Side-chain chemistry at an antibody interface with the Trp operon repressor

A site that mixes charged, polar and hydrophobic groups poses a difficult chemical problem: a binder must cover the nonpolar surface while compensating the polar groups that it deprives of water. The bacterial Trp operon repressor presents such a site, built from helices and a short loop, and the binder here is an antibody Fv.

Target sequence: MEDGWRKELIELFASAKTKVEIKELLSVLLTPKEYEELAKRWQIVKRLIEGVPQREIKKELGASIATVTRGSREIQYGNGTFQKFYKRLEVRQTR

Starting Fv: VH: QVQLQQSGPGLVKPSQTLSLTCTVAGGPVIKMGPAWSWIRQPAGKGLEWIGRINFNLRTWYNPSLKSRVTISVDTSKNQFSLRLSSVTAEDTAVYYCARETKGDPGVYLRMDVWGKGTTVTVSS VL: AIRMTQSPSSLSASVGDRVTITCQASQDVNEALNWYQQKPGKAPKLLIYVANKLHTGVPSRFSGSGFGTDFTFTISSLQPEDIATYYCQQWYYADFTFGQGTKLEIK

Binder residues are marked heavy or light, and numbering runs sequentially along each chain. Each mutant is compared with the parent sequence, meaning the best design up to that point. All structures and effects on binding described here are computed predictions, not laboratory measurements.

1. Changing K to Q at heavy position 102 and W to D at light position 91 gives a predicted gain. In CDR-H3, glutamine still rests against target I49 but lacks the lysine's hydrogen bond to its backbone. Light 91, in CDR-L3, only grazes the target before and after. Contact with target Q76 also passes from heavy Y108 to heavy D104. These shifts single out neither mutation, and both enter the parent sequence.

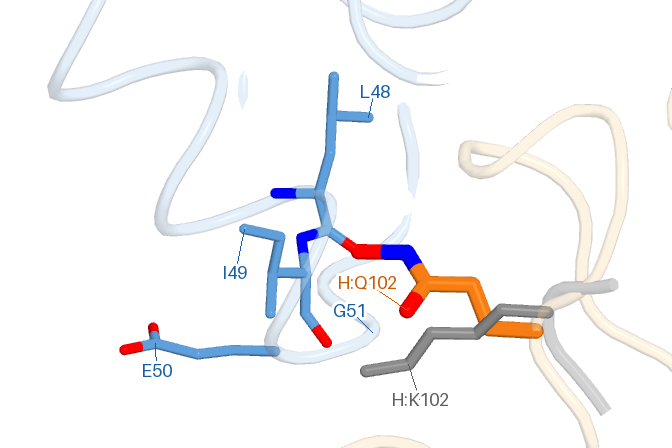
Heavy K to Q at position 102 beside target L48, I49, E50 and G51, with the old side chain gray, the new one orange and the target blue. Dashes in these pictures mark polar contacts in a single prediction; the text goes by what most predictions agree on, which may be fewer bonds.

2. With Y to W at heavy position 108 and Y to T at light position 92, computed binding goes down sharply. In the parent sequence, heavy Y108 is peripheral, whereas light Y92 lies against target Q54, R55 and I65 and shares a backbone hydrogen bond with R55. The mutant cannot be placed reliably. Loss of the broad light-chain ring is a plausible cause, although the bulkier tryptophan may contribute.

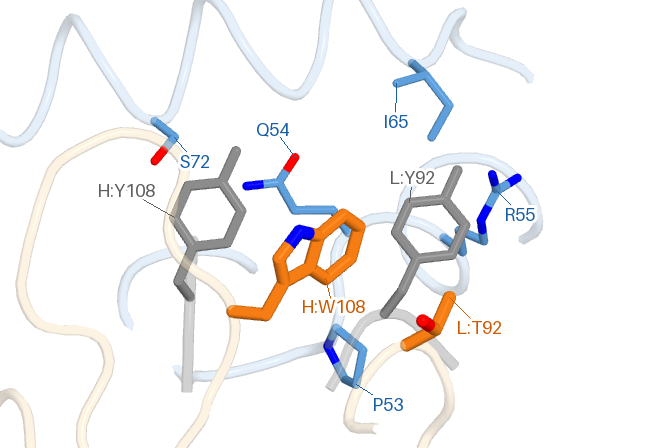
Light Y to T at position 92 and heavy Y to W at position 108, with target Q54, R55, I65 and S72.

3. The single mutation A to D at light position 32 brings a large predicted loss. This CDR-L1 alanine just brushes target Q54, and the aspartate mutant has no dependable bound model. The position may lack room for a larger side chain, or enough water to solvate a carboxylate.

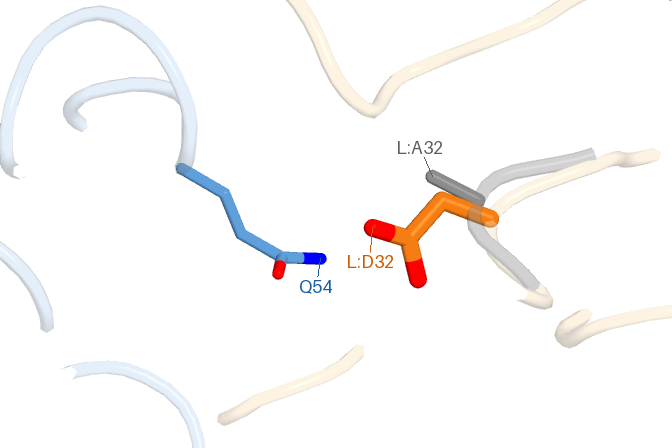
Light A to D at position 32 near target Q54, with the mutant overlaid on the parent's pose.

4. N to K at heavy position 56 improves predicted binding. The CDR-H2 asparagine hydrogen-bonds to target E50 and Y86; lysine instead runs alongside E50 and reaches target E90 to form a salt bridge. A long, positively charged side chain appears to suit this acidic neighbourhood, and heavy K56 is carried forward.

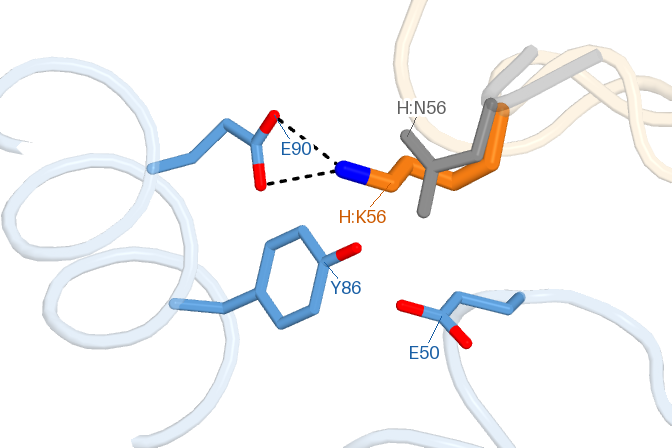
Heavy N to K at position 56, with target E50, Y86 and E90.

5. When R to K at heavy position 58 accompanies F to H at light position 96, predicted binding is weaker. The CDR-H2 arginine pairs with target E56 and E60, but lysine retains only E56, perhaps because its compact charged group spans less than a guanidinium. In CDR-L3, histidine gives up a faint contact with target P53, and light Y92 loses its backbone bond to target R55. Either mutation could be responsible.

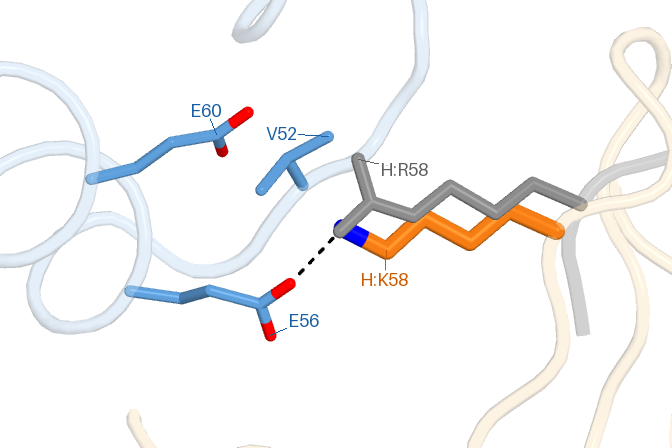
Heavy R to K at position 58, with target V52, E56 and E60.

6. Combining K to N at heavy position 56 with Q to T at heavy position 102 reduces predicted binding. Asparagine trades the salt bridge to target E90 for its earlier hydrogen bonds, undoing the favourable change of mutant 4. Heavy Q102, which in the current parent bonds to the backbone of target L48 and I49, becomes a shorter residue that scarcely reaches I49 and G51. This may add to the cost.

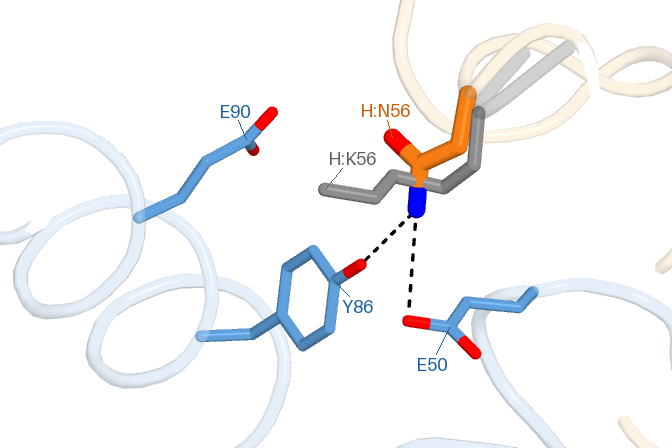
Heavy K to N at position 56, with target E50, Y86 and E90.

7. After F to L at light position 96, predicted binding is much weaker. The phenylalanine only skims target P53, so losing that contact hardly explains the size of the effect. However, hydrogen bonds from heavy R52 to target G51 and from light Y92 to target R55 also disappear. The ring may therefore support the arrangement of the surrounding binding loops.

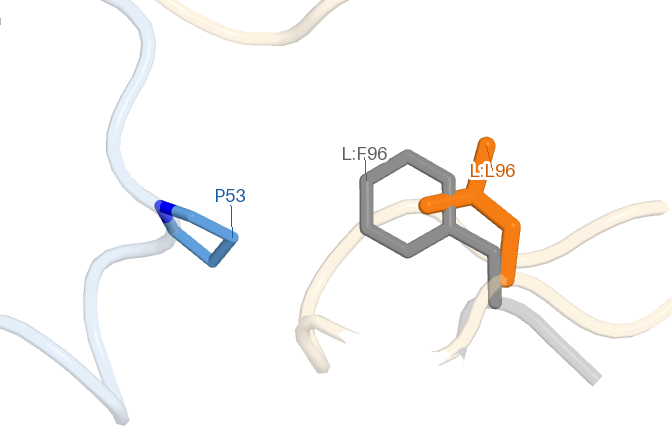
Light F to L at position 96, with target P53.

8. M to I at heavy position 32 leaves predicted binding essentially unchanged. The CDR-H1 methionine nestles among target I49, Q83 and Y86, while isoleucine keeps Y86 and picks up target K87. A different hydrophobic shape can apparently provide comparable packing. The parent sequence retains methionine.

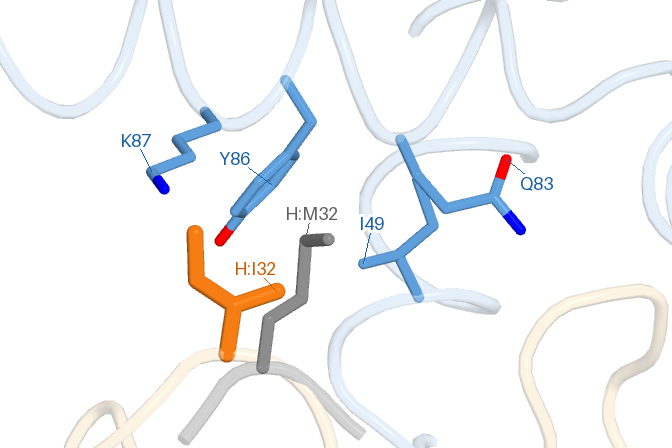
Heavy M to I at position 32, with target I49, Q83, Y86 and K87.

9. Together, G to V at heavy position 33 and Y to E at light position 93 produce a large predicted loss. In the parent, the CDR-H1 glycine sits at the edge of target I49, and the CDR-L3 tyrosine leans on target R55. Glutamate might seem a natural partner for that arginine, but no reliable complex emerges. Crowding by valine cannot be separated from the effect of the new charge.

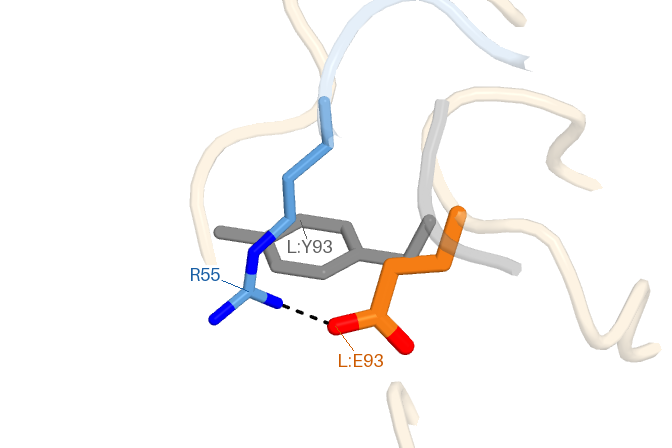
Light Y to E at position 93, with target R55.

10. For N to K at heavy position 54 with R to S at heavy position 58, computed binding goes down steeply. The asparagine normally bonds to the backbone of target E50, and the arginine bridges target E56 and E60. Serine cannot supply those salt bridges, and lysine may be too long for the close backbone contact. Both explanations are tentative because the mutant's placement is uncertain.

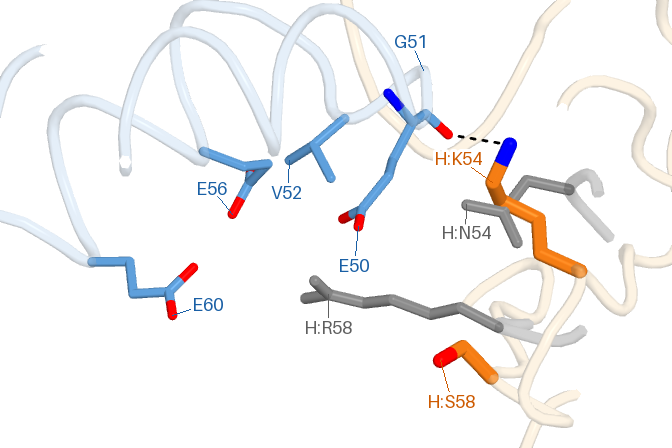
Heavy N to K at position 54 and R to S at position 58, with target E50, E56 and E60.

11. Pairing Y to F at light position 92 with F to I at light position 96 results in a predicted loss. Light F92 preserves the tyrosine's contacts with target Q54, R55 and I65, so these seem not to need the hydroxyl. Light I96 has no persistent contact, and heavy R52 again loses its bond to target G51. The resemblance to mutant 7 points toward light 96, although this loss is smaller.

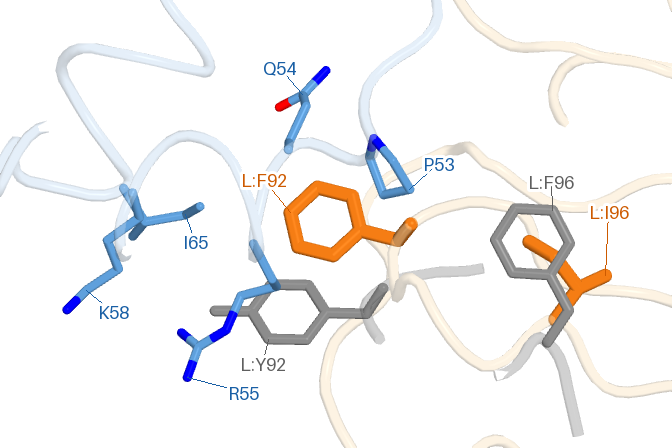
Light Y to F at position 92 and F to I at position 96, with target P53, Q54, R55 and I65.

12. With M to A at heavy position 32, predicted binding is greatly reduced. Methionine covers target I49, Q83 and Y86, whereas the alanine mutant finds no trustworthy binding orientation. Since isoleucine is tolerated, the likely requirement is enough nonpolar bulk to fill this patch.

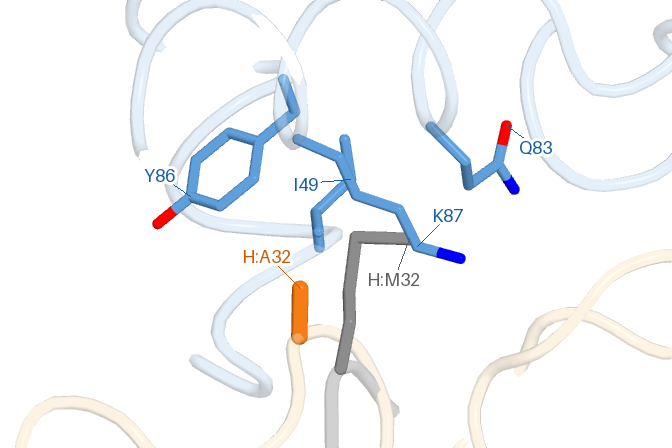
Heavy M to A at position 32, with target I49, Q83, Y86 and K87.

13. Mutating L to S at heavy position 109 weakens predicted binding. The CDR-H3 leucine sits over target G51, where the absence of a side chain allows close approach. Serine makes no lasting contact, presumably being too small and polar to cover that surface. Light Y92 also parts from target I65, and a new hydrogen bond between heavy Y108 and target Q54 does not compensate.

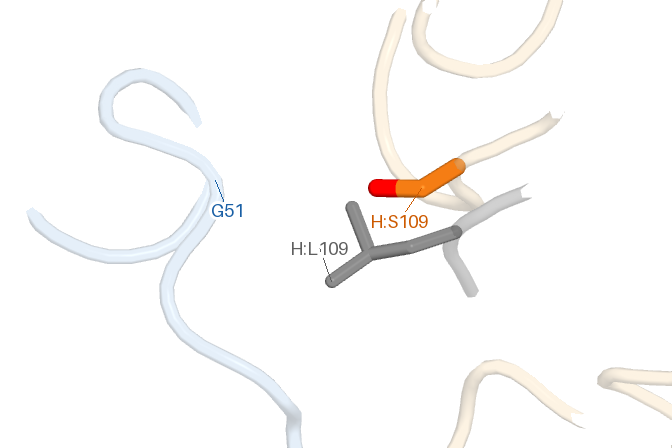
Heavy L to S at position 109, with target G51.

14. R to Q at heavy position 52, combined with F to H at light position 96, makes predicted binding far weaker. The CDR-H2 arginine's bond to the backbone of target G51 is lost, and neither new residue engages the target consistently. Heavy M32 and F55 leave target I49, and heavy R58 releases target E56. Glutamine may lack the necessary reach, but replacing light F96 can be costly by itself.

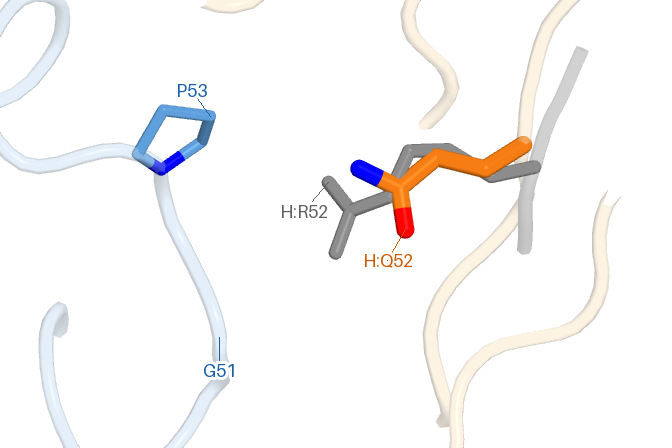
Heavy R to Q at position 52, with target G51 and P53.

15. With D to W at light position 91 and Y to A at light position 93, computed binding goes up. The restored tryptophan presses against target Q54, whereas aspartate only grazed target P53. Alanine gives up the tyrosine's packing with target R55, but light Q27 now hydrogen-bonds to that arginine, and light Y92 adds a backbone bond to target Q54. A smaller residue may let CDR-L3 settle closer, although neither mutation is tested alone. Both are kept.

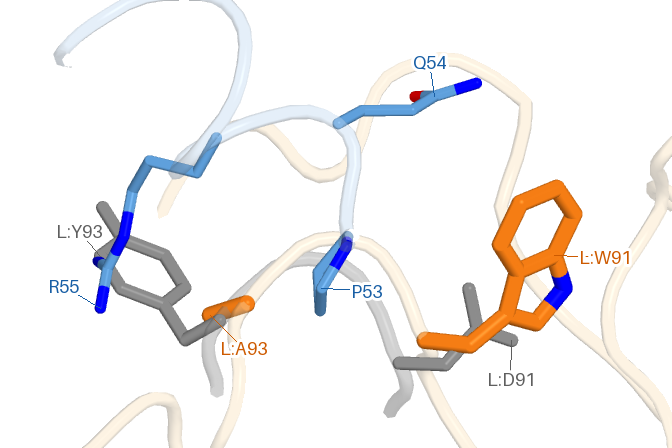
Light D to W at position 91 and Y to A at position 93, with target P53, Q54 and R55.

16. Introducing F to V at heavy position 55 and A to Y at light position 94 leads to a large predicted loss. Light 94 touches target E56 in either form. In CDR-H2, however, valine loses the ring's contacts with target I49, E50 and Y86, and heavy M32 detaches from its overlapping patch. This suggests that heavy F55 and M32 pack as a unit, though an effect of the tyrosine is not excluded.

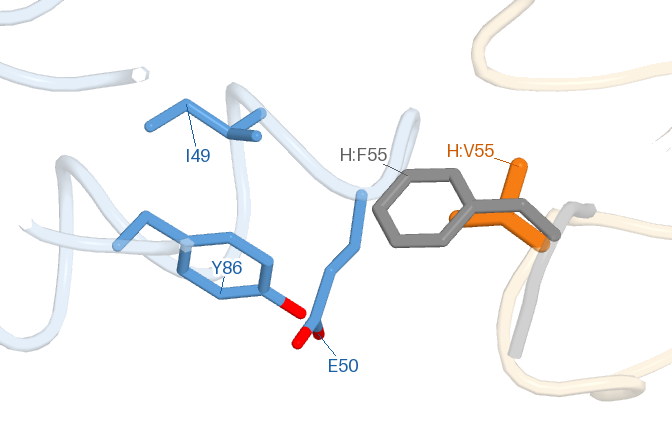
Heavy F to V at position 55, with target I49, E50 and Y86.

The best design overall is mutant 15, which has a confidently modelled interface and far stronger predicted binding than the starting Fv. It carries N to K at heavy position 56, K to Q at heavy position 102 and Y to A at light position 93, with light W91 restored.

Final Fv: VH: QVQLQQSGPGLVKPSQTLSLTCTVAGGPVIKMGPAWSWIRQPAGKGLEWIGRINFKLRTWYNPSLKSRVTISVDTSKNQFSLRLSSVTAEDTAVYYCARETQGDPGVYLRMDVWGKGTTVTVSS VL: AIRMTQSPSSLSASVGDRVTITCQASQDVNEALNWYQQKPGKAPKLLIYVANKLHTGVPSRFSGSGFGTDFTFTISSLQPEDIATYYCQQWYAADFTFGQGTKLEIK

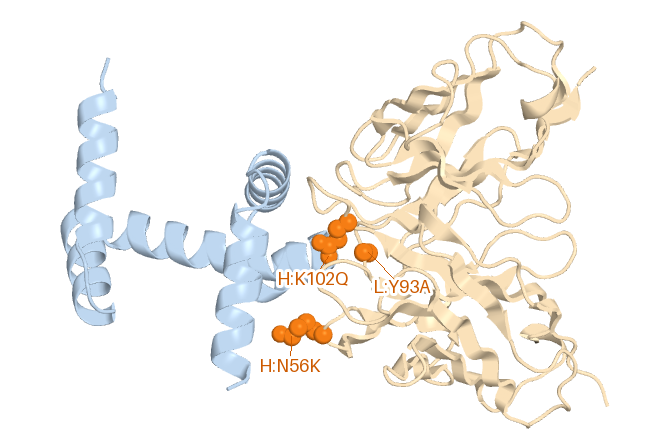
The final complex, with the target pale blue, the binder pale orange and side chains that differ from the start as orange spheres.

Against this target, the predictions favor substantial hydrophobic cover for target I49 and Y86, with methionine or isoleucine at heavy 32 beside an aromatic heavy F55. They also favor long basic side chains facing the glutamates: heavy K56 for target E90, and heavy R58 for target E56 and E60. The target backbone from I49 to G51 is met by hydrogen bonds from heavy Q102, N54 and R52, with heavy L109 covering G51. Around target Q54 and R55, the preferred combination is aromatic residues at light 91 and 92 beside a small residue at light 93. The predictions argue against shrinking the hydrophobic anchors, placing aspartate at light 32 or replacing light F96, even though those light-chain positions make little direct contact with the target.